# Side-chain swaps in a nanobody against head decoration protein D

The target was bacteriophage lambda head decoration protein D, from Cetobacterium.

Target sequence: MKKTEIKTKVLVAGNDITPTTYKMPCTAGEYKSGTIVEWDTSTKKMKPATAAANMFGIIVEDITVGENGMALVYVTGRFDFTECIIPTVHGESKLDYQIKGKEIGIFFAE

Starting nanobody, numbered sequentially along the chain: QVQLQESGGGLVQPGGSLRLSCAASGTNLDRGPSGWYRQAPGKERELVASIDYYGDTKYAESVEGRFTISRDNVKNTLYLQMNSLKPEDTAMYYCRDDRFDSWGQGTQVTVSS

Computed backbone of the complex, before any changes:
């Protein structure tokens, strides 16, 4: 039996839904893997999400984005919510993101 | 599982100080908003102070200037420094992790002469 090896916590939480990524323009700044982002129609760039209802996707890897820079964003897949970052949104929880995620093909493991 | 454990409450005279602690496990408090709430008997639970991923804070008007929220990311612990305590601060104080809508069991703060 295998023994149960030490597992590391990782953002992608399963293979039952293949993760798909888009390369998206982002507001300048530092982004950590797992940051939930939304599309800002006024700047035409991604930014950290301000509400679960606006979720577009999840930042793939740690990256510092300069002016006019791009980042990879998961747009579908199954992810570990404990690894996700919600920088400023308050009063919302995992369930709010699960409801939106069902609409756009983003699913959260336990 | 997410677990939050508050401590540091007690009985104190008006004008005194207390420091509340909230130790978290099963989550990292630094990945999203967290905060302190309080509930006096017969009243609704109200936000006292919150802190977000960037460290930006908000306070209820009734405590601003007297209470300070902070977070130790190494110890994964949320704090509330309460100075100049008044009888109206008497309540059960709760820690919350917003991402998981998780609450601790609470710690009682009683301010009386």
């Amino acid at each position: 039996m295998k023994k149960t090896e030490i597992k590391t916590k990782v953002l992608v939480a399963g293979n039952d839904i293949t993760p798909t990524t888009y390369k998206m323009p982002c507001t300048a700044g530092e982004y950590k893997s797992g940051t939930i982002v939304e599309w800002d129609t006024s700047t035409k760039k991604m930014k950290p999400a301000t509400a679960a209802a606006n979720m577009f996707g999840i930042i793939v890897e740690d990256i510092t984005v300069g002016e006019n820079g791009m980042a990879l964003v998961y747009v579908t897949g199954r992810f570990d919510f404990t690894e996700c970052i919600i920088p400023t949104v308050h009063g919302e929880s995992k369930l709010d993101y699960q409801i939106k995620g069902k609409e756009i093909g983003i699913f959260f493991a336990e | 599982q997410v677990q939050l454990q508050e401590s540091g409450g007690g009985l104190v005279q008006p004008g005194g100080s207390l420091r509340l602690s909230c130790a978290a496990s099963g989550t990292n408090l630094d990945r999203g908003p967290s905060g302190w709430y309080r509930q006096a008997p017969g009243k609704e639970r109200e936000l006292v102070a919150s802190i977000d991923y960037y460290g930006d804070t908000k306070y209820a008007e009734s405590v601003e200037g007297r209470f300070t929220i902070s977070r130790d990311n190494v110890k994964n612990t949320l704090y509330l420094q309460m100075n100049s305590l008044k009888p109206e601060d008497t309540a059960m104080y709760y820690c919350r992790d917003d991402r998981f809508d998780s609450w601790g069991q609470g710690t009682q703060v009683t301010v009386s002469s």

All structures and effects on binding described here came from a structure prediction model, so they are plausible estimates and not measurements.

Variant 1. The swap R96S, in the nanobody's CDR3, left predicted affinity about level with that of the starting design, which served as the reference. The arginine had only grazed the target's G91, and the serine made no lasting contact with the target. Elsewhere, the nanobody's P33 picked up a contact with target T88. The long, charged side chain seemed to contribute little to the interface, but removing it brought no advantage, and the swap was not kept.

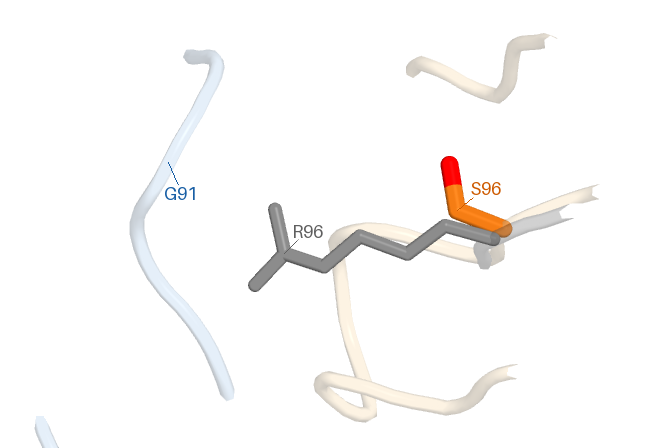
The R96S swap near target G91, with the old side chain in gray, the new one in orange and target residues in blue. Each close-up shows one of several predicted models, with close polar atoms joined by dashes; the text goes by what most predictions agree on, which may be fewer bonds.

Variant 2. R31E, in CDR1, gave a large predicted loss. In the reference, R31 formed a salt bridge with the target's E83, hydrogen-bonded to the backbone of T82 and E83, and lay against E83 and I85. Its own backbone also hydrogen-bonded to that of target I86. With glutamate, the model could not place the nanobody reliably. Reversing the charge probably turned an attraction to E83 into a repulsion, and a carboxylate cannot donate hydrogen bonds to backbone carbonyls.

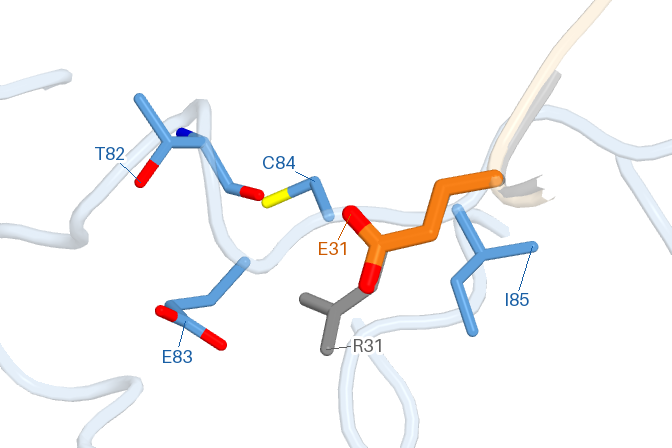
R31E beside target residues T82, E83, C84 and I85.

Variant 3. Predicted affinity was lower with D101Q in CDR3. The aspartate had made only glancing contact with the target's S93, whereas the longer, neutral glutamine hydrogen-bonded to the backbone of target G91 and rested against E92 and S93. The nanobody's P33 also gained contacts with target P87 and T88. These additions did not explain the loss, and they showed that a busier interface need not be a better one.

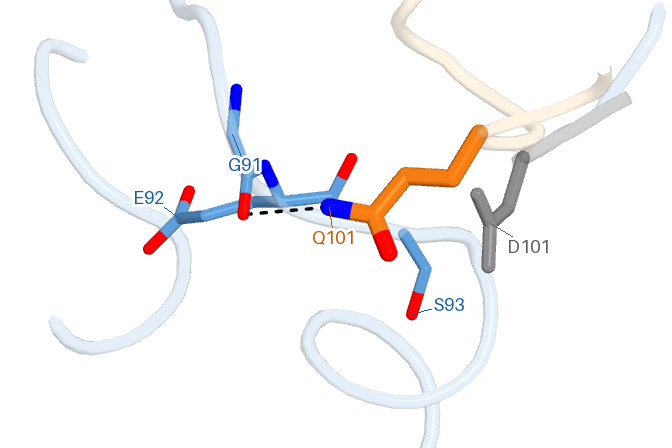
D101Q with target residues G91, E92 and S93.

Variant 4. G32A, in CDR1, was computed to be strongly unfavorable. The glycine had scarcely reached the target's I86, and the alanine's methyl group now pressed against it. Other contacts shifted too: the nanobody's T27 gained a hydrogen bond to the backbone of target T82, P33 met target P87 and T88, and R99 lost its hydrogen bond to the backbone of target F81. Glycine fits tight spaces and allows backbone angles that other residues resist, so even a methyl group may have disturbed how the loop sat.

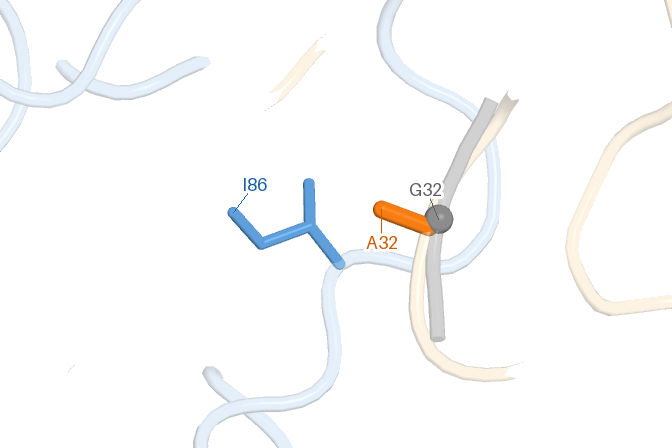
G32A next to target I86.

Variant 5. The CDR3 swap F100V was predicted to diminish binding sharply. The phenylalanine had lain against F81 and T82, in a short helical stretch of the target, and the valine variant had no dependable binding pose. Valine is also hydrophobic, but it is short and branches close to the backbone. It probably could not cover the surface that the flat ring had reached.

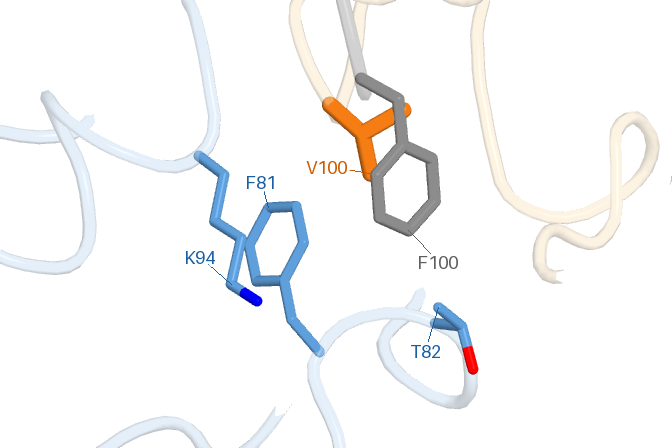
F100V with target residues F81, T82 and K94.

Variant 6. With G32D in CDR1, predicted affinity was far lower. Where glycine had just brushed the target's I86, aspartate left the model unable to settle on a complex. This swap brought both bulk and a charge toward a hydrophobic side chain. Since the uncharged alanine had also fared badly, the simplest inference was that position 32 needed the small size or backbone freedom of glycine.

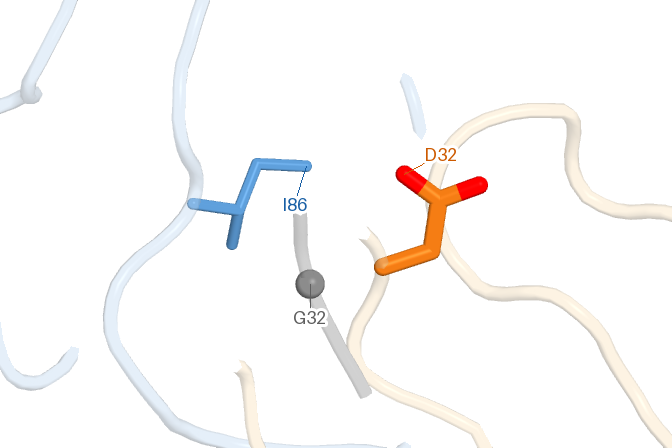
G32D next to target I86.

Variant 7. D52F, in CDR2, produced a predicted loss. The aspartate had sat against the target's T88, while the phenylalanine lay against V89 and H90, further along the same loop. The nanobody's P33 gained a contact with target I86, but its Y53 lost a backbone-to-backbone hydrogen bond with target P87. The ring found plausible partners, yet making room for it may have pulled the neighboring backbone out of position.

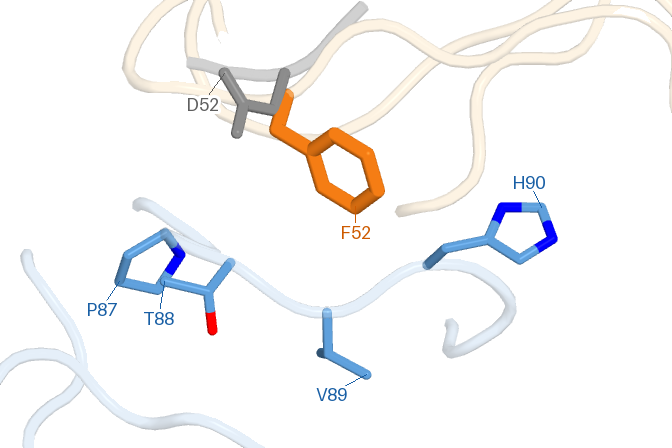
D52F along target residues P87, T88, V89 and H90.

Variant 8. The swap R31P, in CDR1, was predicted to diminish binding greatly. No trustworthy pose emerged to replace the arginine's contacts with the target's T82, E83, I85 and I86. Proline has little reach, restricts the backbone and lacks the amide hydrogen that other residues can donate. It may therefore have compromised the main-chain pairing with I86 as well as the packing against E83 and I85.

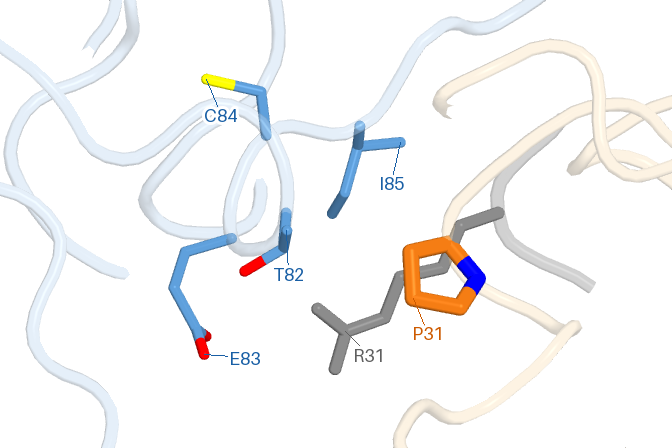
R31P beside target residues T82, E83, C84 and I85.

Variant 9. D101W, in CDR3, was computed to be unfavorable. In place of the aspartate's faint touch on target S93, the tryptophan spread across G91, E92 and S93. The nanobody's D98 added a hydrogen bond to target H90, and its P33 added contacts with target P87 and T88. As with glutamine, the new contacts did not account for the outcome. One possibility was that this polar stretch of loop offered little reward for covering it with a large ring.

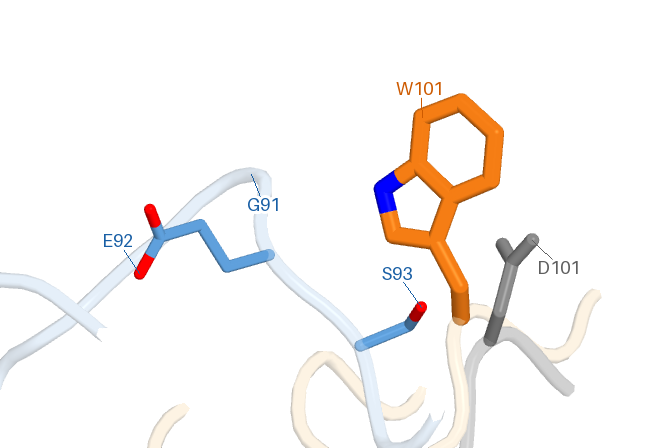
D101W with target residues G91, E92 and S93.

Variant 10. A large predicted loss followed D101E in CDR3. The glutamate hydrogen-bonded to and packed against the target's S93, which the aspartate had hardly reached, and the nanobody's P33 gained a contact with target T88. However, the extra methylene group also brought the negative charge close to the target's own D96. That repulsion may explain why this seemingly conservative swap fared worse than the neutral glutamine and tryptophan, though it could not explain their losses.

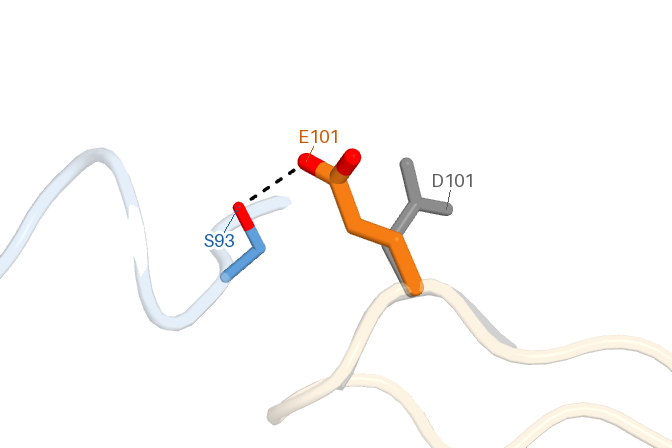
D101E next to target S93.

Variant 11. Predicted affinity was much lower for F100Y in CDR3. The phenylalanine had contacted the target's F81 and T82, while the tyrosine kept F81 but exchanged T82 for K94. Elsewhere, the nanobody's R31 gained a contact with target C84, and its D52 lost the one with target T88. The added hydroxyl found no hydrogen-bond partner on the target and may have displaced the ring. Together with valine, this suggested a site closely matched to phenylalanine.

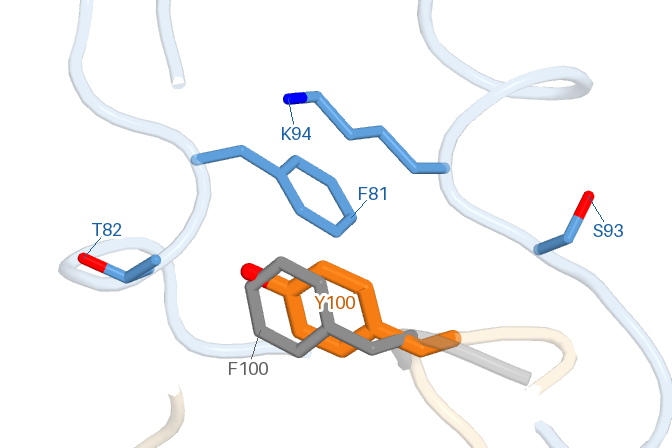
F100Y among target residues F81, T82, S93 and K94.

Variant 12. R99S, in CDR3, was computed to be highly unfavorable. The arginine had hydrogen-bonded to the backbone of the target's F81, T82 and C84 and packed against I86, while its main chain paired with that of target K94. With serine, the predicted pose became uncertain. A guanidinium group on a long, flexible stem can serve several backbone carbonyls at once, and serine was presumably far too short to take over that anchoring role.

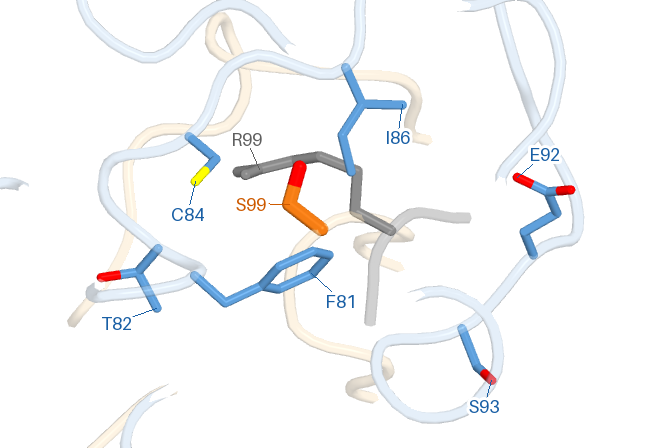
R99S with target residues F81, T82, C84, I86, E92 and S93.

Variant 13. The CDR1 swap R31W was predicted to diminish binding. The tryptophan preserved the packing against the target's E83 and I85 and the main-chain hydrogen bond with I86. It gave up the salt bridge to E83 and the hydrogen bonds to the backbone of T82 and E83. The loss was milder than with glutamate or proline, which suggested that a ring could occupy this surface, although the bulky indole may have been an imperfect fit.

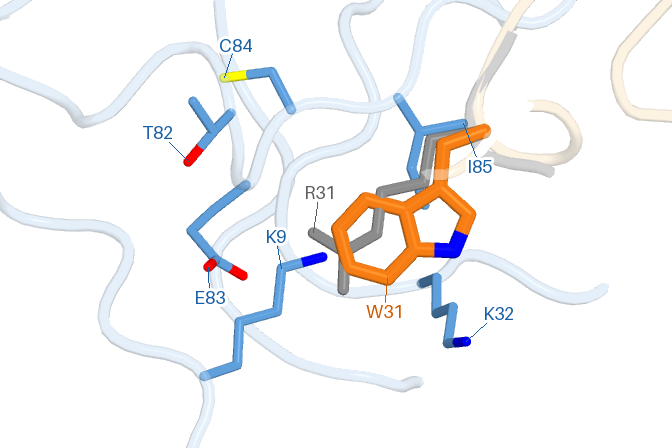
R31W among target residues K9, K32, T82, E83, C84 and I85.

Variant 14. R31Y, in CDR1, was predicted to boost binding, and this variant became the reference. Like tryptophan, the tyrosine lay against the target's E83 and I85 and kept the main-chain bond with I86, while giving up the arginine's salt bridge and side-chain hydrogen bonds. The nanobody's P33 also gained a contact with target T88. The salt bridge thus appeared dispensable. Tyrosine and tryptophan had the same partners, so contacts alone did not explain their opposite outcomes, but the smaller ring may have sat more comfortably.

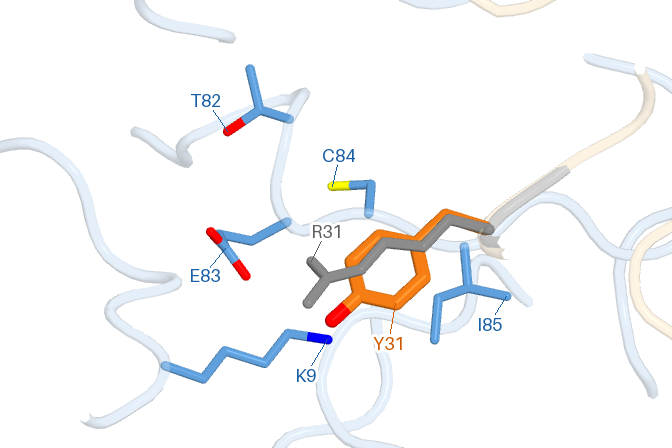
R31Y among target residues K9, T82, E83, C84 and I85.

Variant 15. R99Y, in CDR3, led to a steep predicted loss against the Y31 reference. There, R99 hydrogen-bonded to the backbone of the target's F81, T82 and C84, packed against F81 and I86, and paired its main chain with that of K94. The model found no convincing arrangement for the tyrosine variant. With both a small and a large replacement faring badly, this position seemed to depend on the particular shape and hydrogen-bond donors of arginine.

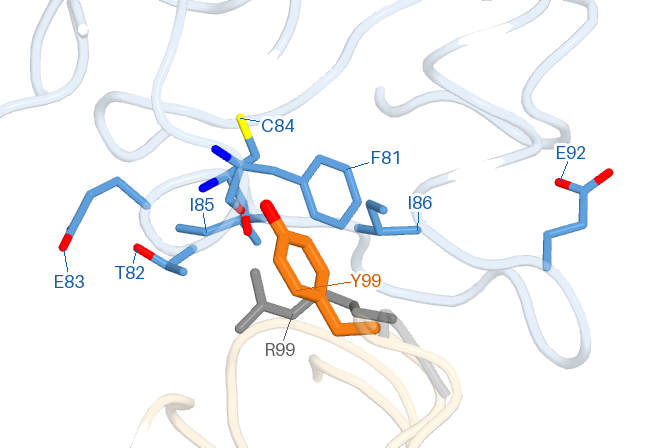
R99Y laid onto the reference's pose, with target residues F81, T82, E83, C84, I85, I86 and E92.

Variant 16. Predicted affinity was lower with Y53G in CDR2. The glycine retained the backbone-to-backbone hydrogen bond with the target's P87, but the tyrosine's packing against I85 and P87 disappeared. A new contact between the nanobody's P33 and target P87 evidently did not make up the difference. Isoleucine and proline offer a nonpolar surface that suits an aromatic ring, and uncovering it was the likely cost.

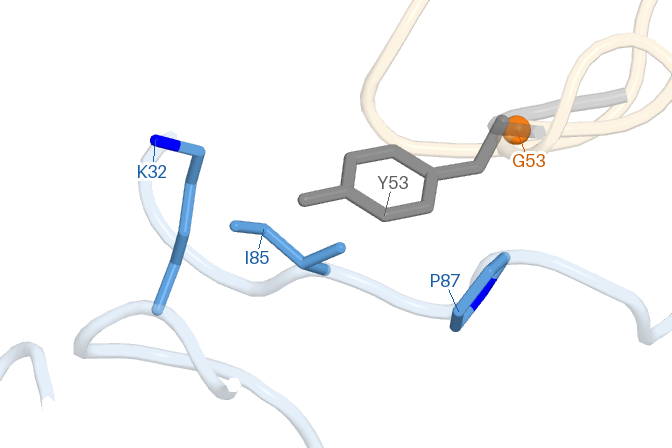
Y53G with target residues K32, I85 and P87.

Variant 17. D98L, in CDR3, was computed to be very unfavorable. The aspartate had hydrogen-bonded to the backbone of the target's G91, while the leucine only skimmed V89, E92 and S93. The nanobody's P33 also lost its contact with target H90. Leucine resembles aspartate in shape, but its side chain cannot accept a hydrogen bond. The swap probably removed a polar tether on this loop without supplying useful packing in return.

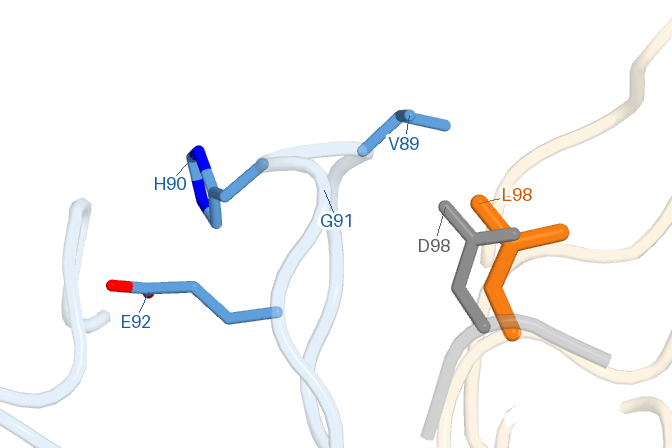
D98L with target residues V89, H90, G91 and E92.

Variant 18. P33V, in CDR1, gave a predicted gain, and the variant carrying both Y31 and V33 became the reference. The proline had contacted the target's T88, V89 and H90, and the valine kept T88 and H90 but not V89. Nearby, the nanobody's Y31 gained a hydrogen bond to target K9. Valine kept a compact nonpolar group here while lifting proline's constraint on the backbone, which may have let CDR1 settle with the tyrosine better placed.

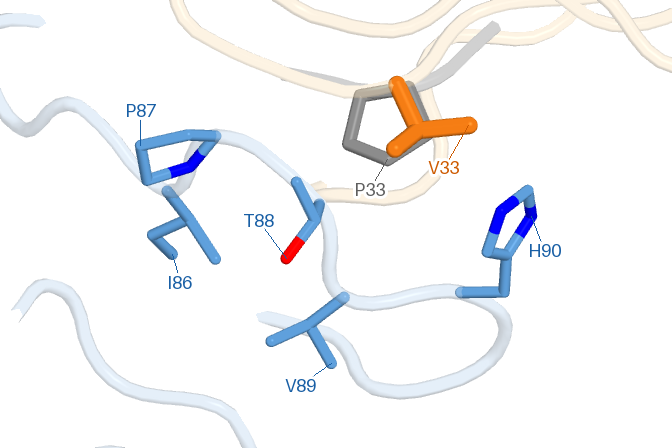
P33V along target residues I86, P87, T88, V89 and H90.

Variant 19. The CDR1 swap T27Q was predicted to diminish binding and was not kept. In the reference, the threonine rested against the target's T82 and hydrogen-bonded to its backbone, whereas the glutamine held no persistent contact with the target. Both side chains are polar, but threonine carries its hydroxyl close to the main chain. The longer, more mobile glutamine was probably a poor match for so near a partner.

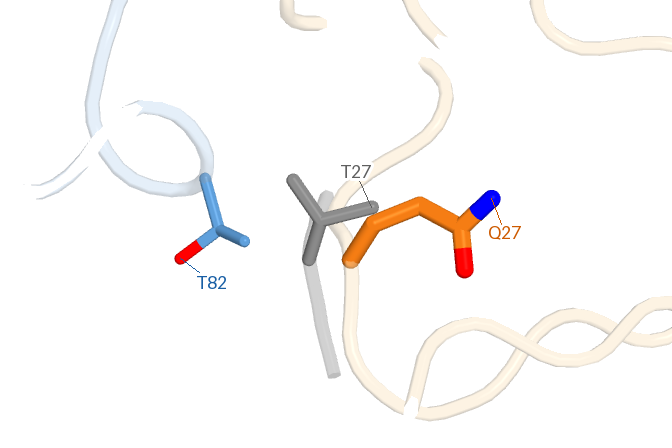
T27Q next to target T82.

The best design overall was variant 18, which carried R31Y and P33V. Its predicted affinity was far higher than that of the starting nanobody, and its interface was modelled with confidence.

Final sequence: QVQLQESGGGLVQPGGSLRLSCAASGTNLDYGVSGWYRQAPGKERELVASIDYYGDTKYAESVEGRFTISRDNVKNTLYLQMNSLKPEDTAMYYCRDDRFDSWGQGTQVTVSS

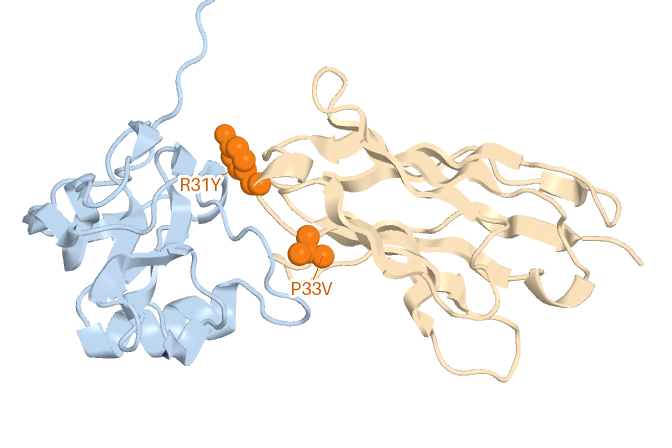
The whole final complex, with the target in pale blue, the nanobody in pale orange and the side chains that differ from the start as orange spheres.

The predictions favored a binder that followed the target from F81 to K94, combining hydrogen bonds to its backbone with well-fitted packing. In CDR3, they favored arginine at 99, which in the final design bonded to the backbone of target C84 and K94 and lay against F81 and I86. They also favored phenylalanine at 100 against target F81 and T82, aspartate at 98 for the backbone of target G91, and the short aspartate at 101, which ended up hydrogen-bonded to target S93. Position 96 was indifferent to the one swap tried.

In CDR1, the preferred residues were tyrosine at 31, lying over target E83, C84 and I85 and reaching K9, glycine at 32, valine at 33 against target T88 and H90, and threonine at 27 beside target T82. In CDR2, the predictions favored the small aspartate at 52 next to target T88 and an aromatic ring at 53 over target I85 and P87. The nanobody's Y54 also covered target P87 and T88, but was never varied.

The predictions argued against bringing negative charge toward the target's E83 or D96, placing proline or tryptophan at 31, adding a side chain at 32, and enlarging 52 or 101. Replacing D98, R99 or F100 carried a heavy predicted cost in every case tried, even when the change was a single hydroxyl group. Extra contacts alone were a poor guide, since several variants gained them and still lost predicted affinity.